The site on this target, an SH3 domain-containing protein from Enterobacteriaceae, mixed exposed aromatic and aliphatic side chains with acids and bases. An antibody Fv had to cover the greasy patches without burying a charge or hydrogen-bonding group that had no partner.

Target: MSNFTELAVTGNVKTTMGVFTRRDNPSVFSPVAHELPAGSRVTIHGAVVGDAVEGNAHWYRVGEDTYIWAGACTRLEPYPEFPEMIRPNWIAIILHER

Starting Fv: VH: QVQLKESGPGLVQPSQTLSLTCTVSGFSLTRYIVNWVRQATGRGLEWMGGVDYGGSESYNSALKSRLTITRDTSKSQVFLKMHSLQSEDTATYYCARGPDRLGHAESGREAWGQGTTVTVSS VL: DIQMTQSPASLSASLGETVTIECRASEDIYDRLAWYQQKPGKSPQLLIYNANTLDTGVPSRFSGSGSGTQYSLKINSLQSEDVASYFCQHDDGNLWTFGGGTKLELK

Co-folded model of the target and the binder:
Amino acid sequence: MSNFTELAVTGNVKTTMGVFTRRDNPSVFSPVAHELPAGSRVTIHGAVVGDAVEGNAHWYRVGEDTYIWAGACTRLEPYPEFPEMIRPNWIAIILHER
Amino acid sequence: QVQLKESGPGLVQPSQTLSLTCTVSGFSLTRYIVNWVRQATGRGLEWMGGVDYGGSESYNSALKSRLTITRDTSKSQVFLKMHSLQSEDTATYYCARGPDRLGHAESGREAWGQGTTVTVSS
Amino acid sequence: DIQMTQSPASLSASLGETVTIECRASEDIYDRLAWYQQKPGKSPQLLIYNANTLDTGVPSRFSGSGSGTQYSLKINSLQSEDVASYFCQHDDGNLWTFGGGTKLELK
């Protein structure tokens, strides 16, 4: 079960580097699920705020409990919106920080 | 370009403490996990532990009570300290780099040092 | 903790034969399995990663297969330079787990 608030988002992104997907939590400290080569097309099913990498805490859910760091991806159409969807219900964000 | 080199004593007496240094070049310790692996002659590879990109350590549960792994990122060095040596600790000790925290770079996967042989004898 | 069970522990084969080495994980490892070759006195050398992808420069007579908890390394047309020890390995992004190894010898 995810400990992070997720906004339902569908769309496609393309990886800009070789990148791991992570199981259970959107974090580079979570177990690795799969390795994707640069240039992979990936369908996303959610947008979440997770652990930051180089100041960017945006992640995409790409499977049931599998996440990819958004900083390793470039947008394809239709692409996810982060600014409006990550100004979400602040109560839900506060409850997940515990 | 990527290199890891183990250094330390080749011969140690039982009950003493082993101290090894892994000196790395061609990559940053803040982006990669560095692991210690040992291998007794004619035996399998045993993961001992490692230090991750954030400086957190992980240890093989069988060794955890006497093993400490630390690093100095400014010197590009990872250290292994293991207490209470016994003859079963005679092995070749390797340090090895795992993948980048985000994924494998196009320029390589794992990288291993040459290993350093440690003999525990009285 | 994930356990990796490798079999056989030793194997003798003739030049030109096809050999298979097995590796079983105690739980699903999502194809994150590597095969290493190690010659005496040398560091392990990567052969295959992600279960079935050959590392650059590895001869095509090596192949990997499997999924879930069962994985195999196959060496077609065994050559004298293939005499070595072979290890499977899982890296979950934090911990490394090795199989017990297989020592391959010529008859």

All structures and effects were computed, and none was confirmed by experiment. Residues are numbered sequentially along each chain. HC and LC mark the binder's heavy and light chains, and unmarked residues belong to the target. The starting Fv was the first working design, and substitutions were carried forward only where stated.

## Variant 1

Relative to the working design, G to S at HC position 103 with G to Y at LC position 93 made the predicted interaction much weaker. No reliable pose emerged. The CDR-H3 glycine had grazed G18, V19 and F20, and the CDR-L3 glycine R22 and V32. Either side chain may have crowded the interface or altered its loop.

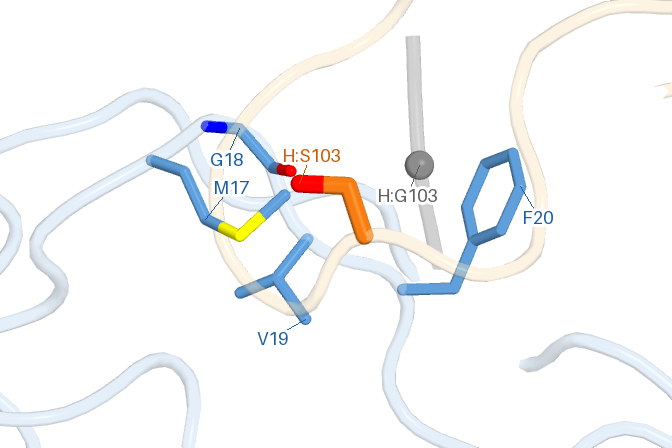
G to S at HC position 103, overlaid on the earlier pose near target M17, G18, V19 and F20, with the old side chain gray, the new one orange and the target blue. Throughout, dashed lines are the polar contacts of just the one model drawn; only those that persist from model to model count as bonds in the text.

## Variant 2

With N to I at LC position 50 and G to D at LC position 93, affinity was estimated to be far below that of the working design. The complex could not be modelled confidently. LC N50, in CDR-L2, had hydrogen-bonded to E35, which an isoleucine side chain cannot do. The aspartate may also have been poorly accommodated beside V32.

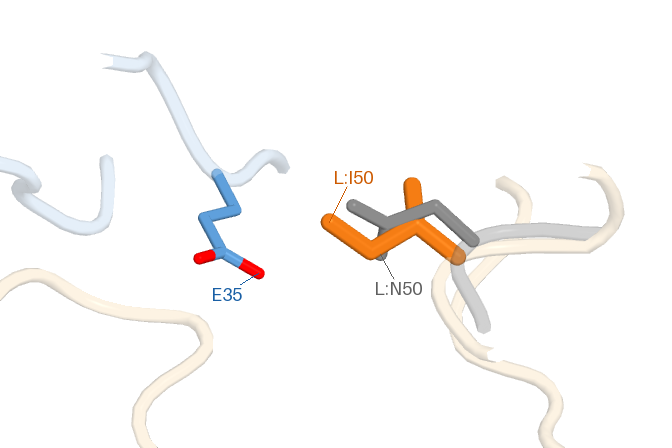
N to I at LC position 50, overlaid on the earlier pose near target E35.

## Variant 3

Prediction placed S to I at HC position 58 with N to L at LC position 94 above the working design. Neither original residue had held a steady contact, nor did HC I58 in CDR-H2. LC L94, however, packed against F29, while the salt bridge from HC R101 to E54 disappeared. Covering the exposed ring with leucine was the likelier benefit, though it was not tested alone. Both substitutions entered the working design.

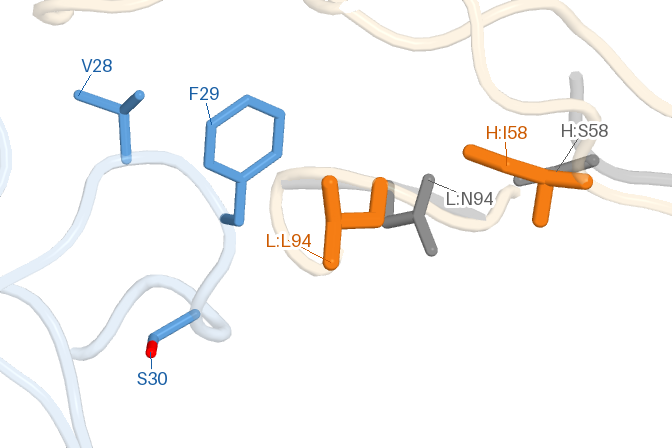
N to L at LC position 94 and S to I at HC position 58, with target V28, F29 and S30.

## Variant 4

Changing L to G at HC position 102 and N to S at LC position 50 greatly weakened the predicted interaction, leaving no dependable pose. HC L102, in CDR-H3, had paired its backbone with that of F20 and rested its side chain on V53 and W69. Glycine could not supply that packing, and serine may have been too short to reach E35.

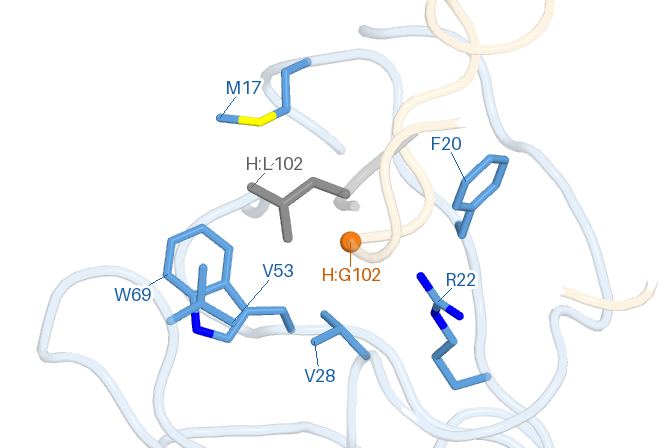
L to G at HC position 102, overlaid on the earlier pose near target F20, V53 and W69.

## Variant 5

The variant with D to N at HC position 52 and G to V at HC position 54 had a higher estimated affinity than the working design. These CDR-H2 positions traded roles: HC V54 packed on F29, which glycine had only brushed, while HC N52 kept little of the aspartate's contact. A nonpolar side chain plausibly suited the ring better than a carboxylate.

Elsewhere, HC H104 left M17 to pack against F20 and E35 and hydrogen-bond to the latter, and HC R31 lost a salt bridge to E54. The gain could not be assigned to one change. Both substitutions were carried forward.

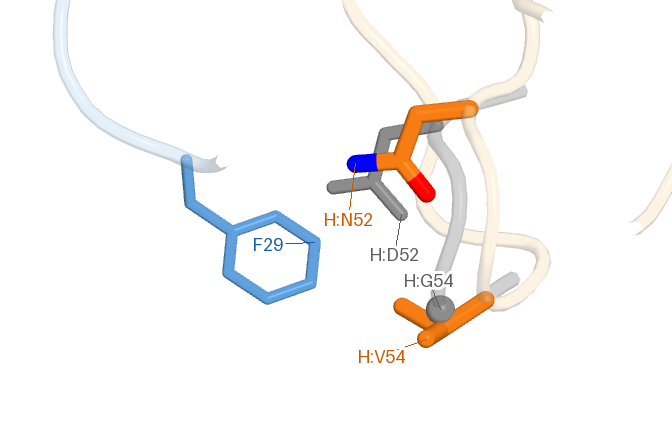
D to N at HC position 52 and G to V at HC position 54, with target F29.

## Variant 6

P to L at HC position 99 with H to G at HC position 104 came out below the working design in predicted binding. Leucine packed on F20 as proline had. Glycine, however, gave up the histidine's packing and hydrogen bond and only skimmed E35. That loss was the visible cost, although removing proline may also have loosened CDR-H3.

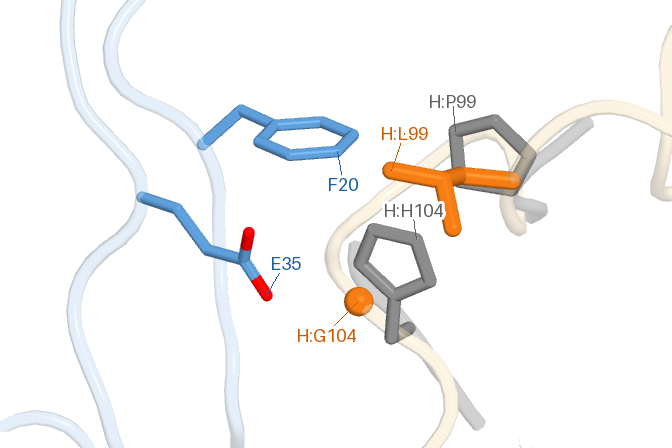
H to G at HC position 104 and P to L at HC position 99, with target F20 and E35.

## Variant 7

L to E at HC position 102 with Y to L at LC position 30 made the modelled interaction much weaker. The pose was uncertain. Glutamate would have brought charge to the nonpolar V53 and W69 patch, while leucine replaced a CDR-L1 ring that had lain against R23, A33 and H34.

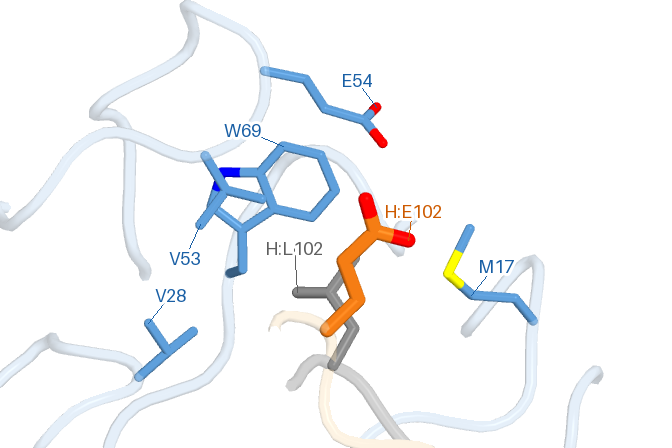
L to E at HC position 102, overlaid on the earlier pose near target V53, E54 and W69.

## Variant 8

For G to S at HC position 103 with R to H at HC position 109, estimated affinity fell far below the working design's. The serine packed on G18 and hydrogen-bonded to its backbone and to E35. HC A105 also bonded to E35 through its backbone, and HC E106 reached M17 and G18.

However, HC H109 lost the arginine's salt bridge to E35, and HC H104 stopped packing there. Histidine is shorter and mostly neutral, and the new contacts may not have compensated for the missing charge pair.

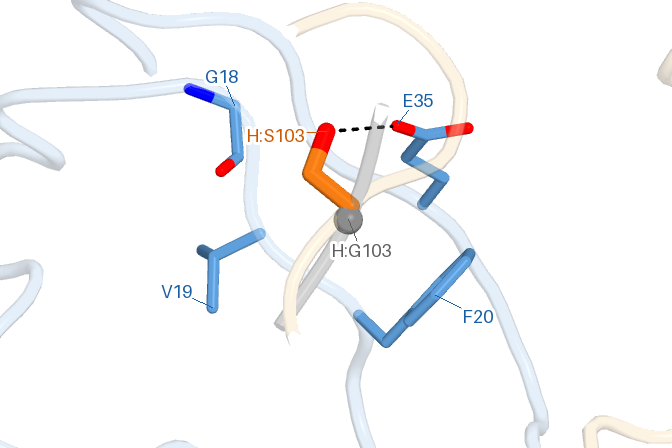
G to S at HC position 103, with target G18, V19, F20 and E35.

## Variant 9

Modelling put Y to I at HC position 53 with Y to F at LC position 30 far below the working design. No trustworthy pose remained. HC Y53, in CDR-H2, had covered V28 and F29, and branched isoleucine may have matched them poorly. The LC substitution removed only a hydroxyl, but could not be judged separately.

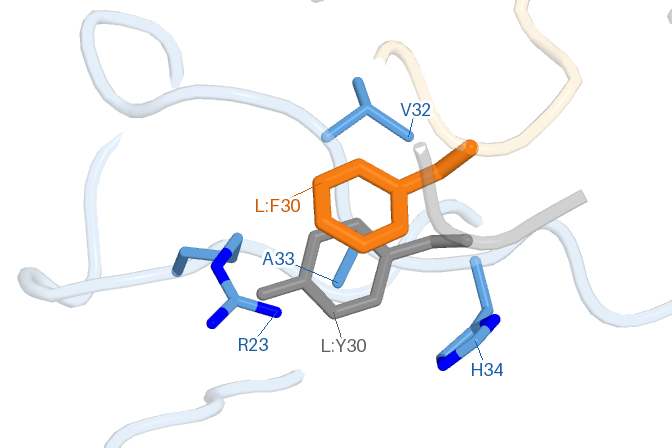
Y to F at LC position 30, with target R23, V32, A33 and H34.

## Variant 10

R to F at HC position 109 with D to G at LC position 92 sharply weakened predicted binding and left the pose unresolved. Phenylalanine could not form the salt bridge with E35. LC D92 had hydrogen-bonded to V32 backbone to backbone, which glycine could also do, though its flexibility might have unsettled CDR-L3.

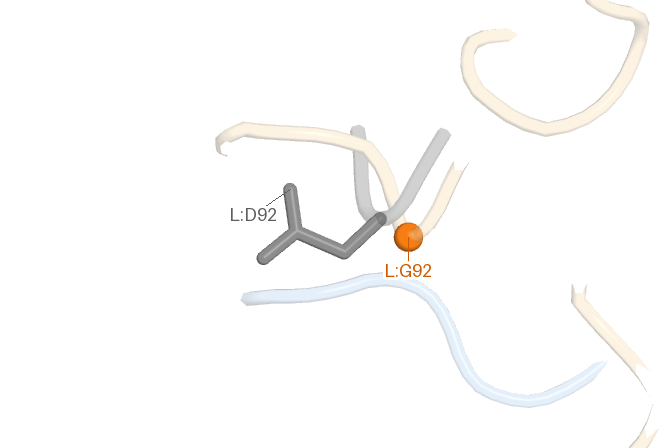
D to G at LC position 92, overlaid on the earlier pose, with no target residue close enough to be drawn.

## Variant 11

Affinity with Y to F at HC position 53 and V to M at HC position 54 was estimated to be lower than that of the working design. Phenylalanine still packed on V28 and F29, and methionine on F29, so the contacts did not explain the decline.

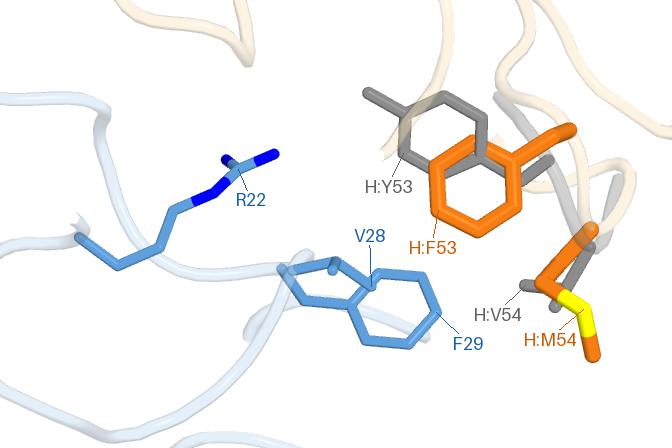
Y to F at HC position 53 and V to M at HC position 54, with target R22, V28 and F29.

## Variant 12

Y to L at HC position 53 with G to N at HC position 103 was predicted to rank well below the working design, by a large margin. It had no convincing pose. Leucine lacked the flat ring that had met V28 and F29, and asparagine may have disturbed CDR-H3 beside G18 and F20.

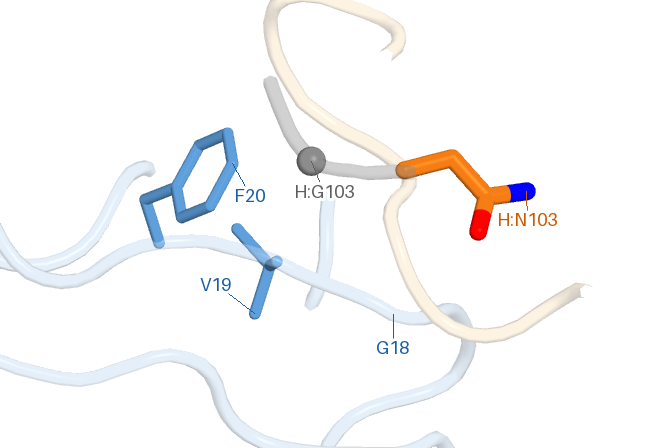
G to N at HC position 103, with target G18, V19 and F20.

## Variant 13

Relative to the working design, L to E at HC position 102 with Y to T at LC position 30 made the computed interaction far weaker. No pose could be assigned with confidence. Glutamate again replaced the leucine that had met V53 and W69, and threonine was probably too small to span R23, A33 and H34.

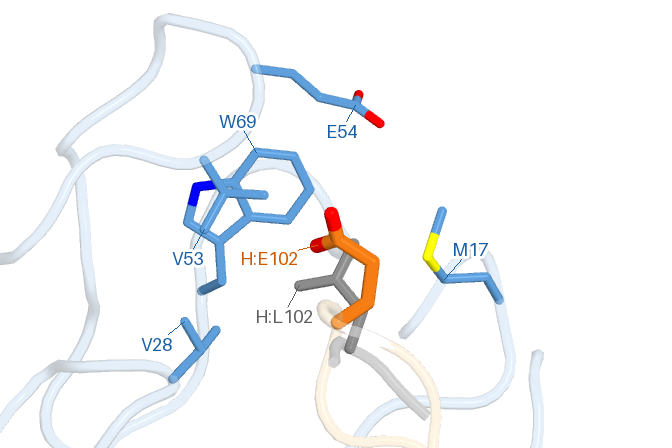
L to E at HC position 102, overlaid on the earlier pose near target M17, V53 and W69.

## Variant 14

The variant with G to R at HC position 103 and R to L at HC position 109 had a much lower estimated affinity. Its placement was unreliable. Leucine removed the charge paired with E35, and a bulky arginine introduced beside G18 and F20 apparently could not stand in for it.

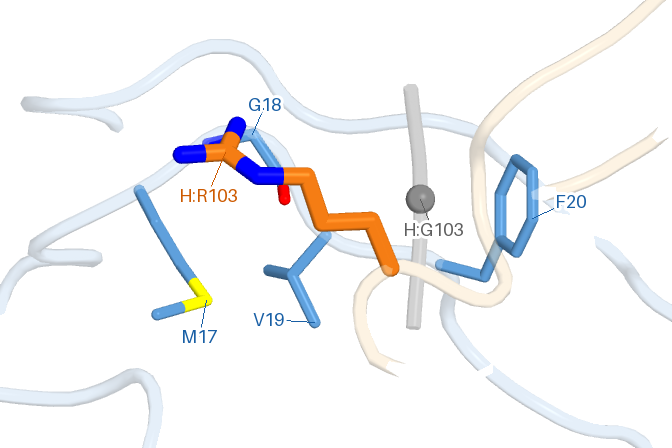
G to R at HC position 103, overlaid on the earlier pose near target G18, V19 and F20.

## Variant 15

Prediction set Y to R at HC position 53 with L to M at LC position 94 far below the working design. No credible pose was found. Both original residues had packed on F29, with HC Y53 also meeting V28 and LC L94 meeting P31. More flexible side chains, one of them charged, may have held this nonpolar loop less well.

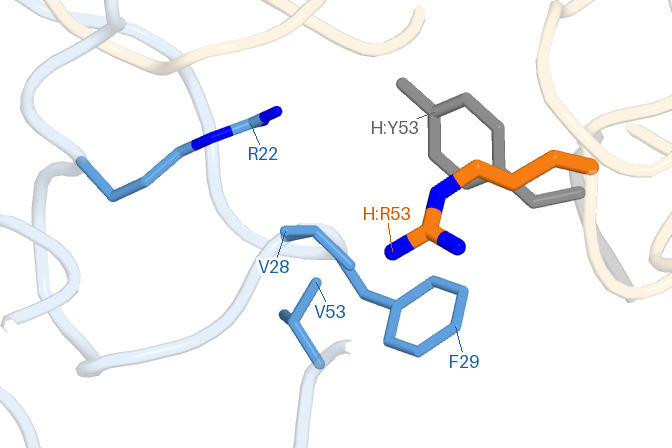
Y to R at HC position 53, overlaid on the earlier pose near target R22, V28 and F29.

## Variant 16

L to I at HC position 102 with G to I at LC position 93 made the predicted interaction much weaker. HC I102 preserved the leucine's contacts with F20, V53 and W69, and LC I93 added packing on F20 and V32. Yet HC H104 lost its hydrogen bond and packing with E35, and LC Y30 lost H34. The added bulk or branching may have shifted the Fv away from those residues.

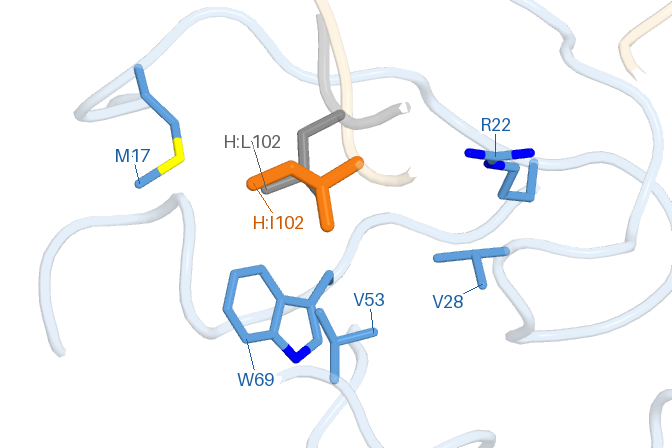
L to I at HC position 102, with target V28, V53 and W69.

## What the predictions favored

The best design was variant 5, carrying HC N52, V54 and I58 and LC L94. It was predicted to bind far better than the starting Fv, with moderate confidence in the interface.

Final Fv: VH: QVQLKESGPGLVQPSQTLSLTCTVSGFSLTRYIVNWVRQATGRGLEWMGGVNYVGSEIYNSALKSRLTITRDTSKSQVFLKMHSLQSEDTATYYCARGPDRLGHAESGREAWGQGTTVTVSS VL: DIQMTQSPASLSASLGETVTIECRASEDIYDRLAWYQQKPGKSPQLLIYNANTLDTGVPSRFSGSGSGTQYSLKINSLQSEDVASYFCQHDDGLLWTFGGGTKLELK

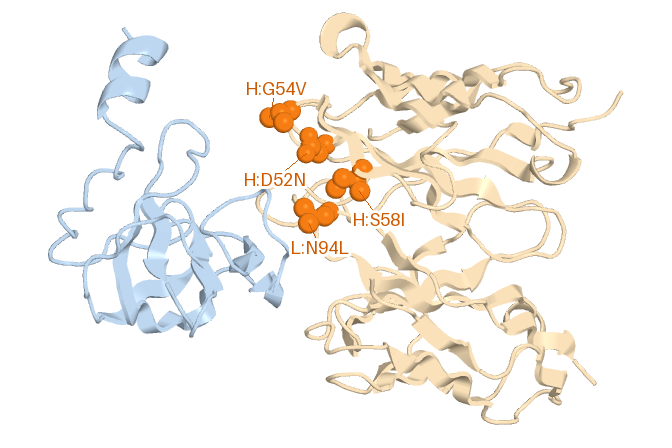
The final complex, with the target pale blue, the binder pale orange and side chains that differ from the start as orange spheres.

The predictions favored nonpolar cover around F29, from an aromatic HC Y53 and aliphatic HC V54 and LC L94. They favored leucine at HC 102 against V53 and W69, and hydrogen-bond donors around E35: HC H104, LC N50 and the positively charged HC R109. HC P99 and LC R32 packed on F20, and LC Y30 lay across R23, A33 and H34. Backbone hydrogen bonds from HC R101, HC L102 and LC D92 to R22, F20 and V32 completed the core.

The predictions argued against removing a partner of E35, placing charge at HC 102, replacing either contact tyrosine, or adding side chains at HC G103 and LC G93. Because substitutions always came in pairs, these preferences remained inferences. Salt bridges to E54 appeared expendable, and extra contacts did not help when those at E35 were lost.